# A nanobody against a bacterial thioredoxin-like protein

A phenylalanine, set on a helix among leucine and arginine side chains, is the most distinctive residue of this site on a bacterial thioredoxin-like fold domain-containing protein. Every structure and every effect on binding described here is predicted by computation, and none is measured.

Target sequence: MIPSQKEKILIEVISEGPHCIPCEYAIKSVREVAPDFGERMEWRVVLLKEREGAERFLELTRKLGKPPPIPSILINQRVMFERIPGPHLLRTTIERVLEGKEGECQDEKTF

Starting nanobody: EVQLVESGGGLVQAGGSLRLSCVASGITKGSQLLAWYRQPPGNERDWVATIFDDTIFLADSVKGRFTVSRDNAKNTLYLQMNSLEPEDTATYYCWDLLDFIWGQGTLVTVSS

The two are predicted to dock like this:
């Protein structure tokens, strides 16, 4: 069976670096749940101290109309959480997105 | 080591103006991704503005009233605040994203 177009997601963690305890928590949460999803998700750290990360952050700012929170976890270029989720909430949110529930994971205020 | 120092805050009546400064000291790398945030009393920090190279983004709540500029020779970021409203009352922070540094903040109080 050919997988649907909505079975793969991109997760991006906005981080100011290893000194940022909440940033490291976000990375740990994603790293903990990622093996459960295999090829169905990709993830990366948008590291603000690197030029590539800063440029990606600016690109996301343009797309969203405001900067993503620092730290934050984006799923398919959307801010889905007001606070950094633990692994459980993150896993359940990823599962809902992968099940093709298009409006389900929209931020109630995406600006 | 890099440090940011904000200044220019104070008491001002509604409709007034203030200019905030953020002076960076120490060694910085390359182009800076700089921002102004503010924290109203008892609330979380809100984004105000971002500057990267010559590109500037402003929050909708301050468009038309606030402007941002930079003096690279002085390593100084400015926030010009006009037509101030009581809702602009907050501690204003300068943020250097590439050096991962917040300033200590400068308090702006806008009286009605």
């Amino acid at each position: 069976m050919i997988p649907s177009q909505k079975e793969k997601i991109l997760i991006e963690v906005i981080s100011e670096g290893p000194h940022c305890i909440p940033c490291e928590y976000a990375i740990k949460s994603v790293r903990e749940v990622a093996p459960d999803f295999g090829e169905r998700m990709e993830w990366r750290v948008v590291l603000l101290k690197e030029r590539e990360g800063a440029e990606r952050f600016l690109e996301l700012t343009r797309k969203l109309g405001k900067p993503p929170p620092i730290p934050s976890i984006l799923i398919n270029q959307r801010v889905m959480f007001e606070r950094i989720p633990g692994p459980h909430l993150l896993r359940t949110t990823i599962e809902r997105v992968l099940e093709g529930k298009e409006g389900e994971c929209q931020d109630e205020k995406t600006f | 080591e890099v440090q940011l120092v904000e200044s220019g805050g104070g008491l001002v009546q509604a409709g007034g103006s203030l200019r905030l400064s953020c002076v960076a000291s120490g060694i910085t790398k390359g182009s800076q991704l700089l921002a102004w945030y503010r924290q109203p009393p008892g609330n979380e920090r809100d984004w105000v503005a971002t500057i990267f190279d010559d590109t500037i983004f402003l929050a909708d709540s301050v468009k038309g009233r606030f402007t941002v500029s930079r003096d690279n020779a002085k390593n100084t970021l400015y926030l010009q605040m006009n037509s101030l409203e009581p809702e602009d009352t907050a501690t204003y922070y300068c943020w250097d994203l590439l050096d991962f540094i917040w300033g200590q903040g400068t308090l702006v109080t806008v009286s009605s």

Residues are numbered sequentially along each chain, without an antibody numbering scheme. Mutations are always in the nanobody, and each variant is built on and compared with the incumbent, the best design so far.

## CDR3 and CDR2

The starting nanobody has no reliable placement on the target, so its residues have no assignable contacts. L98E replaces a CDR3 leucine with an acid, and the variant comes out behind in the prediction. It too lacks a dependable pose, leaving no contacts to explain the loss.

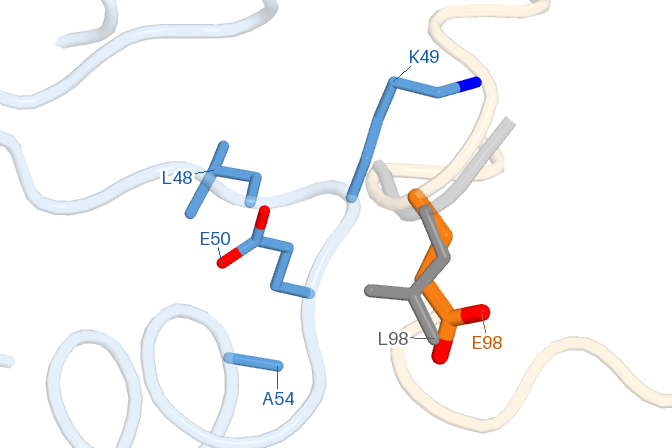
L98E near target L48, K49, E50 and A54, with the old side chain gray, the new one orange and target residues blue. Here and below, any dashes link polar atoms that lie close in one sampled model; some don't hold up in repeat predictions, and the text doesn't count them.

D53G+F100R removes a CDR2 carboxylate and exchanges a CDR3 aromatic ring for a positive charge. The pair is expected to reduce affinity. The complex remains uncertain, and neither mutation can be blamed individually.

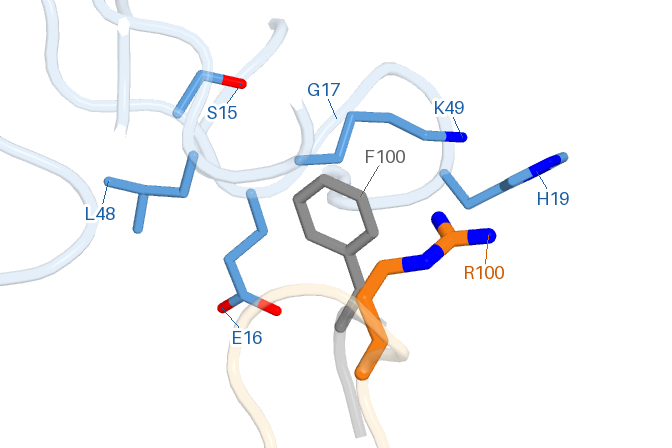
F100R near target E16, H19, L48 and K49.

T55W+L98Y places large aromatic side chains in CDR2 and CDR3. This variant is a poorer predicted binder, and the added bulk brings no well-defined interface.

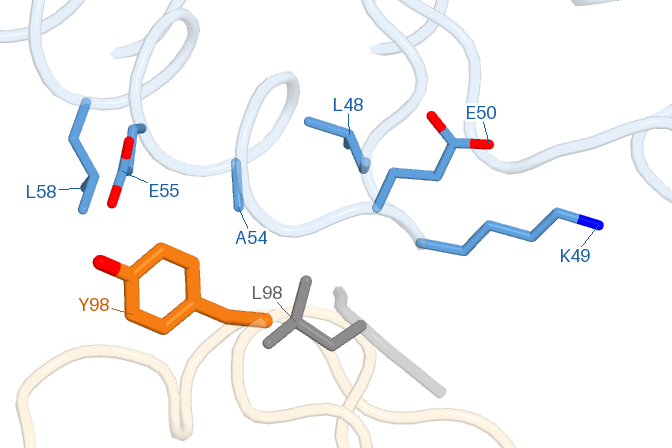
L98Y near target L48, K49, A54 and L58.

F57Y adds a hydroxyl to the nanobody's CDR2 phenylalanine, which happens to share its number with the target's F57. The prediction is essentially unchanged, and the placement is still unresolved.

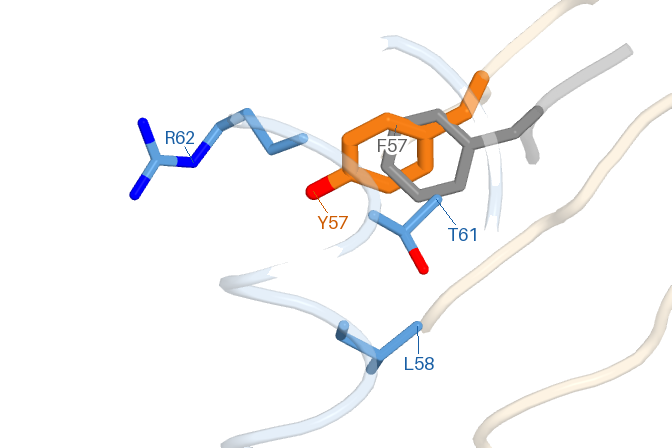
F57Y beside target L58, T61 and R62.

L97I moves the branch point of a CDR3 side chain while preserving its size and hydrophobicity. The variant is level with the incumbent by the score, again without a trustworthy pose.

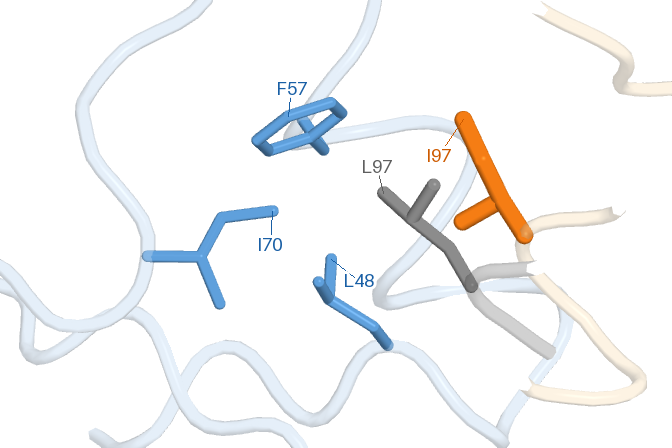
L97I beside target L48, F57 and I70.

F57E replaces the CDR2 ring with a flexible, acidic side chain. The variant comes out far ahead in the prediction and becomes the incumbent. A defined pose now appears, with nanobody E57 against target L58 and R62. Its methylene groups can rest on the leucine, and its negative charge plausibly suits the arginine as neither phenylalanine nor tyrosine could, although the model shows no salt bridge.

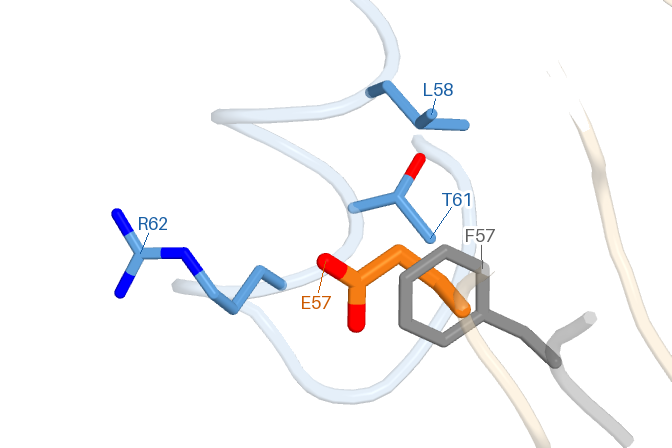
F57E beside target L58, T61 and R62.

## Beside target E16 and along the helix

F100Y adds a hydroxyl to the CDR3 ring that lies against target E16. Predicted affinity stays about the same, and the mutation is not kept. The tyrosine retains the contact and hydrogen-bonds to E16, but that bond may merely replace one the glutamate could make with water.

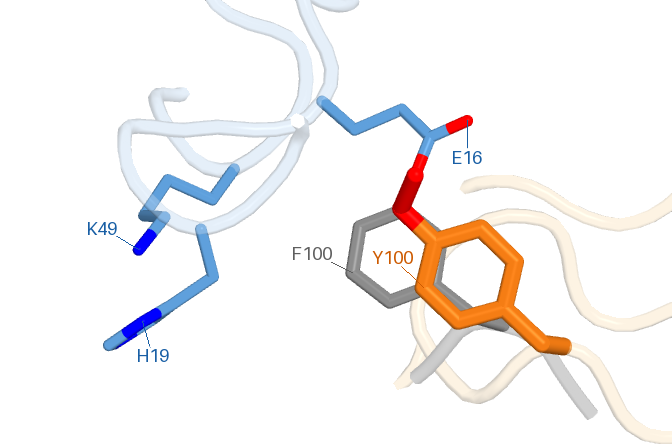
F100Y near target E16, H19 and K49.

T50A shortens a CDR2 threonine that rests on target L58. The variant is inferior by the score. Alanine only grazes L58, probably leaving this hydrophobic side chain less well covered. New contacts elsewhere do not compensate: nanobody S31 hydrogen-bonds to target R51, while nanobody L33 and W47 meet target L58 and G65, respectively.

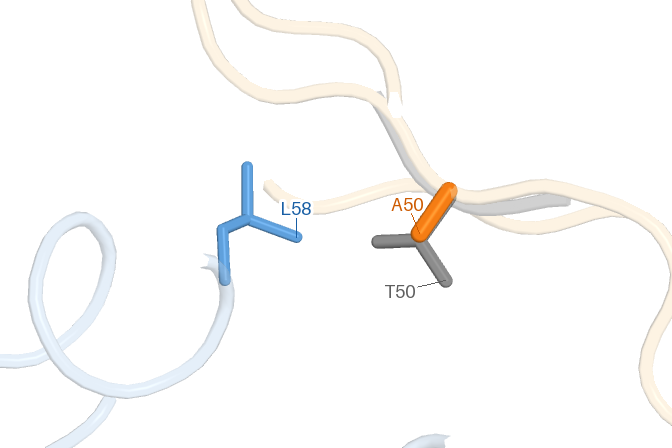
T50A beside target L58.

E57R+F100N reverses the charge next to target L58 and R62 and replaces the ring at target E16 with a small amide. The result is expected to be a much weaker binder, and the pose is no longer reliable. Repulsion between the new arginine and target R62 is a reasonable explanation, but F100N may also contribute.

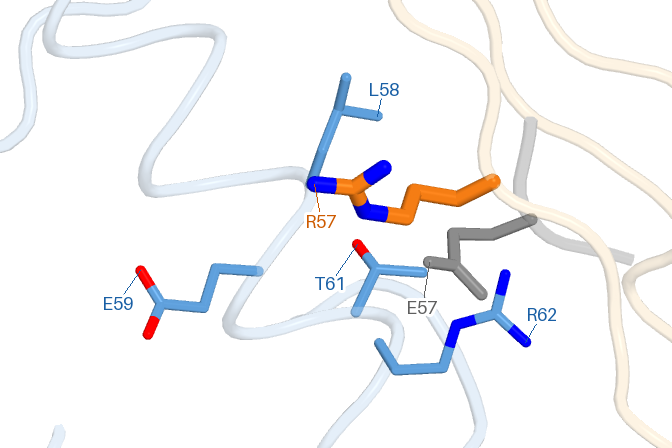
E57R near target L58, E59, T61 and R62.

L97I+F100S reshapes the leucine that contacts target F57 and trims the ring at target E16 to a small polar group. This variant is a better predicted binder, and both mutations pass into the new incumbent. Nanobody I97 lightly touches target L48, F57 and I70, and S100 just reaches target E16. In CDR2, F52 gains a contact with target L58, so a less bulky CDR3 may let the nanobody settle against the helix. Neither mutation can take sole credit, since L97I was tested alone only before a pose had emerged.

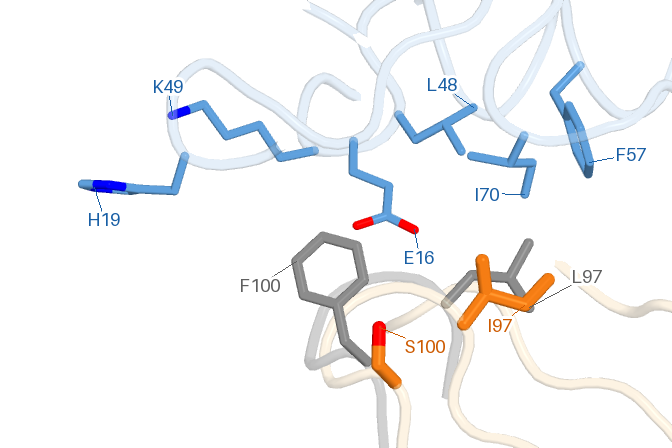
L97I+F100S among target E16, H19, L48, K49, F57 and I70.

E57I removes the charge from a side chain that now lies against target L58, T61 and R62. It is expected to reduce affinity, so the glutamate stays. Isoleucine touches the same residues, which suggests that filling this space is not enough and that the carboxylate contributes near R62.

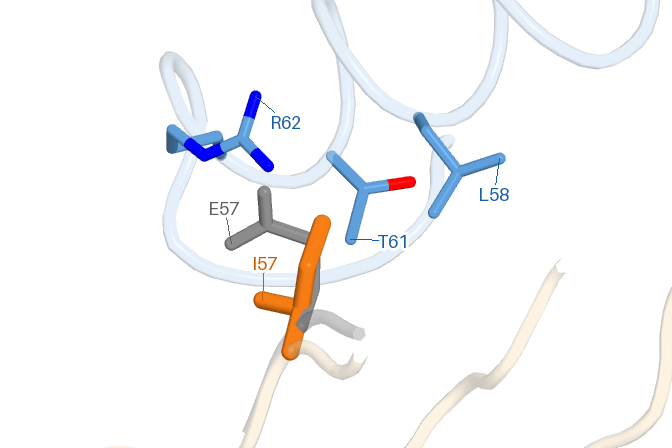
E57I beside target L58, T61 and R62.

## Around target L48, F57 and L58

L33Y enlarges a CDR1 leucine that sits against target L48 and F57. The variant falls far behind in the prediction. The pose shifts, placing Y33 on target L58 and nanobody W95 on target F57 and I70. Nanobody T50 loses target L58, and F52 loses target R51 and A54. The tyrosine probably cannot fit the space that leucine occupies, and accommodating it disturbs CDR2.

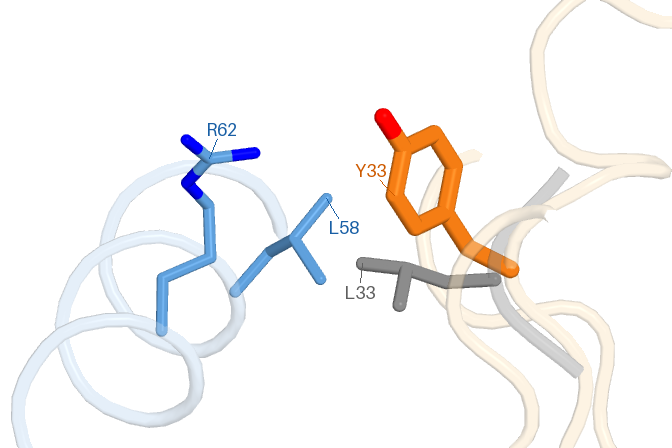
L33Y near target L58 and R62, with the old binder laid onto the new pose.

L98I alters the branching of the CDR3 residue that contacts target L48 and K49. The score is about even, and the incumbent stands. Isoleucine keeps both partners, while nanobody S100 gains a hydrogen bond to target E16. Either aliphatic shape appears adequate, and once again a bond to E16 comes with no clear benefit.

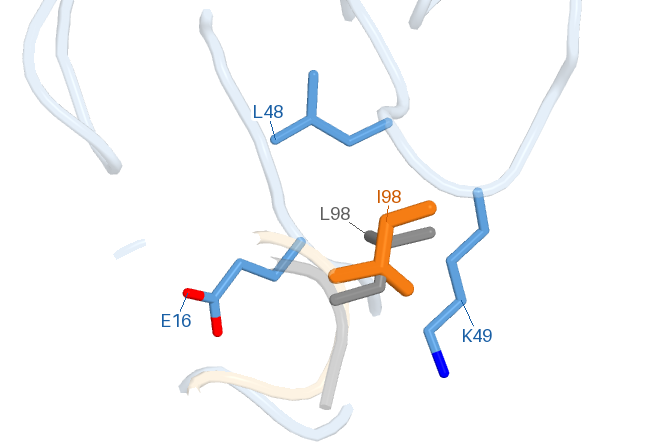
L98I near target E16, L48 and K49.

L33M+E57W puts an unbranched side chain in place of the leucine on target L48 and F57, and an indole in place of the glutamate on target L58, T61 and R62. The combination is a far poorer predicted binder. In a displaced pose, M33 lies on target L58, W57 only brushes target R62, and nanobody W95 reaches target I70. CDR2 loses the salt bridge from D53 to target R51, along with the contacts of F52 with target A54 and of T55 with target L58. Both the altered shape at 33 and the uncharged bulk at 57 could be responsible.

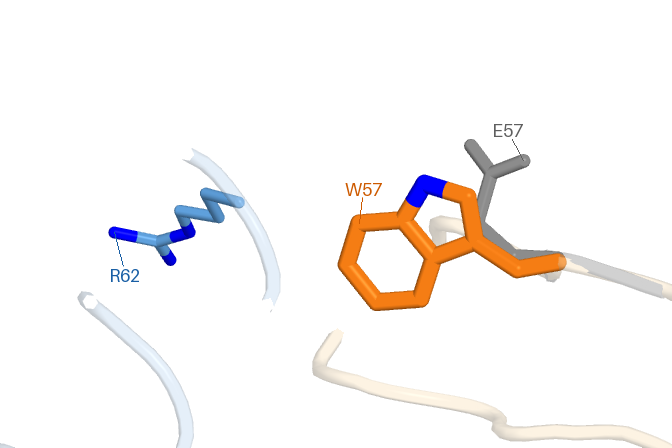
E57W near target R62, with the old binder laid onto the new pose.

T50K+S100T introduces a long, charged side chain at the contact with target L58 and adds a methyl group to the serine skimming target E16. The variant is greatly inferior by the score and has no dependable placement. Lysine seems the likelier cause, being ill suited to a close hydrophobic contact on an arginine-bearing helix, but the two mutations are not separated.

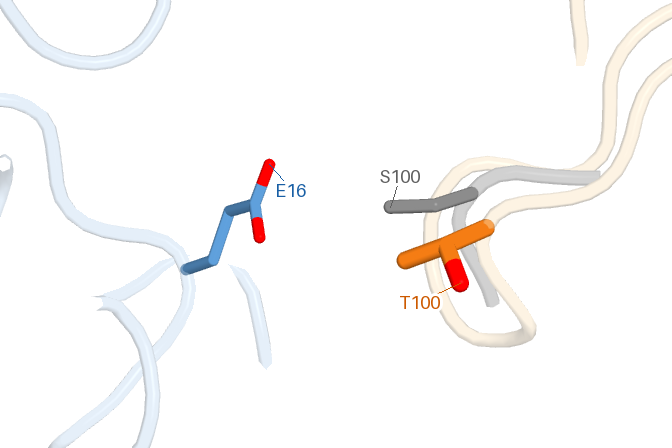
S100T near target E16, with the variant laid onto the earlier design's pose.

F52I exchanges the CDR2 ring that spans target R51, A54, E55 and L58 for a smaller, branched side chain. This is expected to reduce affinity sharply, and the pose becomes uncertain. A flat ring can cover the small A54 and the aliphatic parts of its neighbors, a reach that isoleucine probably lacks.

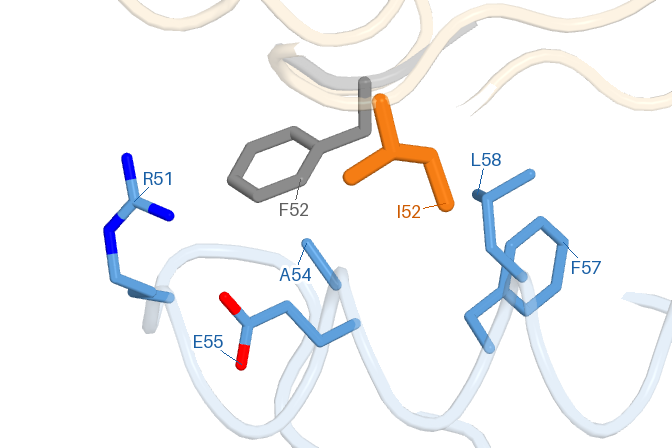
F52I near target R51, A54, E55, F57 and L58, with the variant laid onto the earlier design's pose.

L33R places a positive charge where leucine meets target L48 and F57. The variant is expected to be a far weaker binder, and no reliable complex is modelled. Burying a guanidinium group against this hydrophobic patch would be costly, and target K49 and R51 may add repulsion.

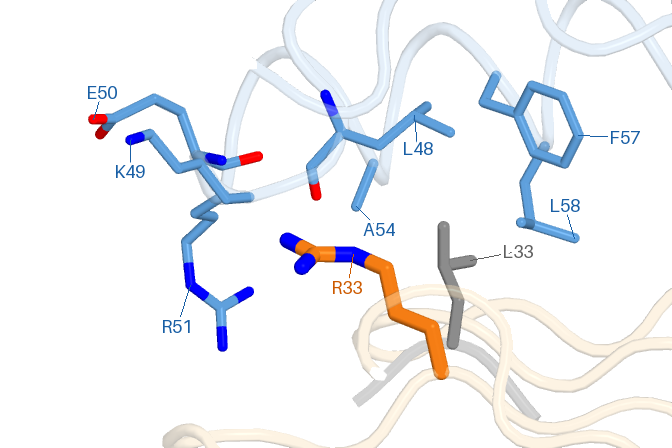
L33R near target L48, K49, R51 and F57, with the variant laid onto the earlier design's pose.

## The whole interface

The best design carries F57E+L97I+F100S. It is far superior to the starting nanobody by the score, although its predicted interface is only moderately confident.

Its sequence: EVQLVESGGGLVQAGGSLRLSCVASGITKGSQLLAWYRQPPGNERDWVATIFDDTIELADSVKGRFTVSRDNAKNTLYLQMNSLEPEDTATYYCWDILDSIWGQGTLVTVSS

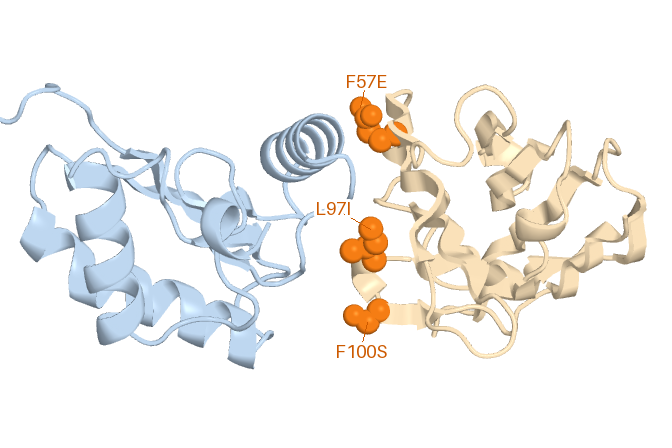
The final complex, with the target pale blue, the nanobody pale orange and side chains that differ from the start as orange spheres.

The predictions favor closely fitted side chains over target L48, F57 and L58, with acidic groups near the flanking arginines. In the nanobody, that means leucine at 33, threonine rather than alanine at 50, an aromatic ring at 52, and glutamate at 57 beside target R62. Leucine and isoleucine serve equally at 98, and isoleucine at 97 is favored in combination with serine at 100. Nanobody D53 forms a salt bridge with target R51, T55 helps cover target L58, and framework W47 lies on target T61, K66 and P67, though none of these is tested alone.

The predictions disfavor bulk or positive charge at 33, a smaller aliphatic residue at 52, and loss of the acid at 57. Positive charges at 50 and 57 also look unfavorable, on evidence from paired mutations only. Hydrogen bonds to target E16 bring no evident predicted gain.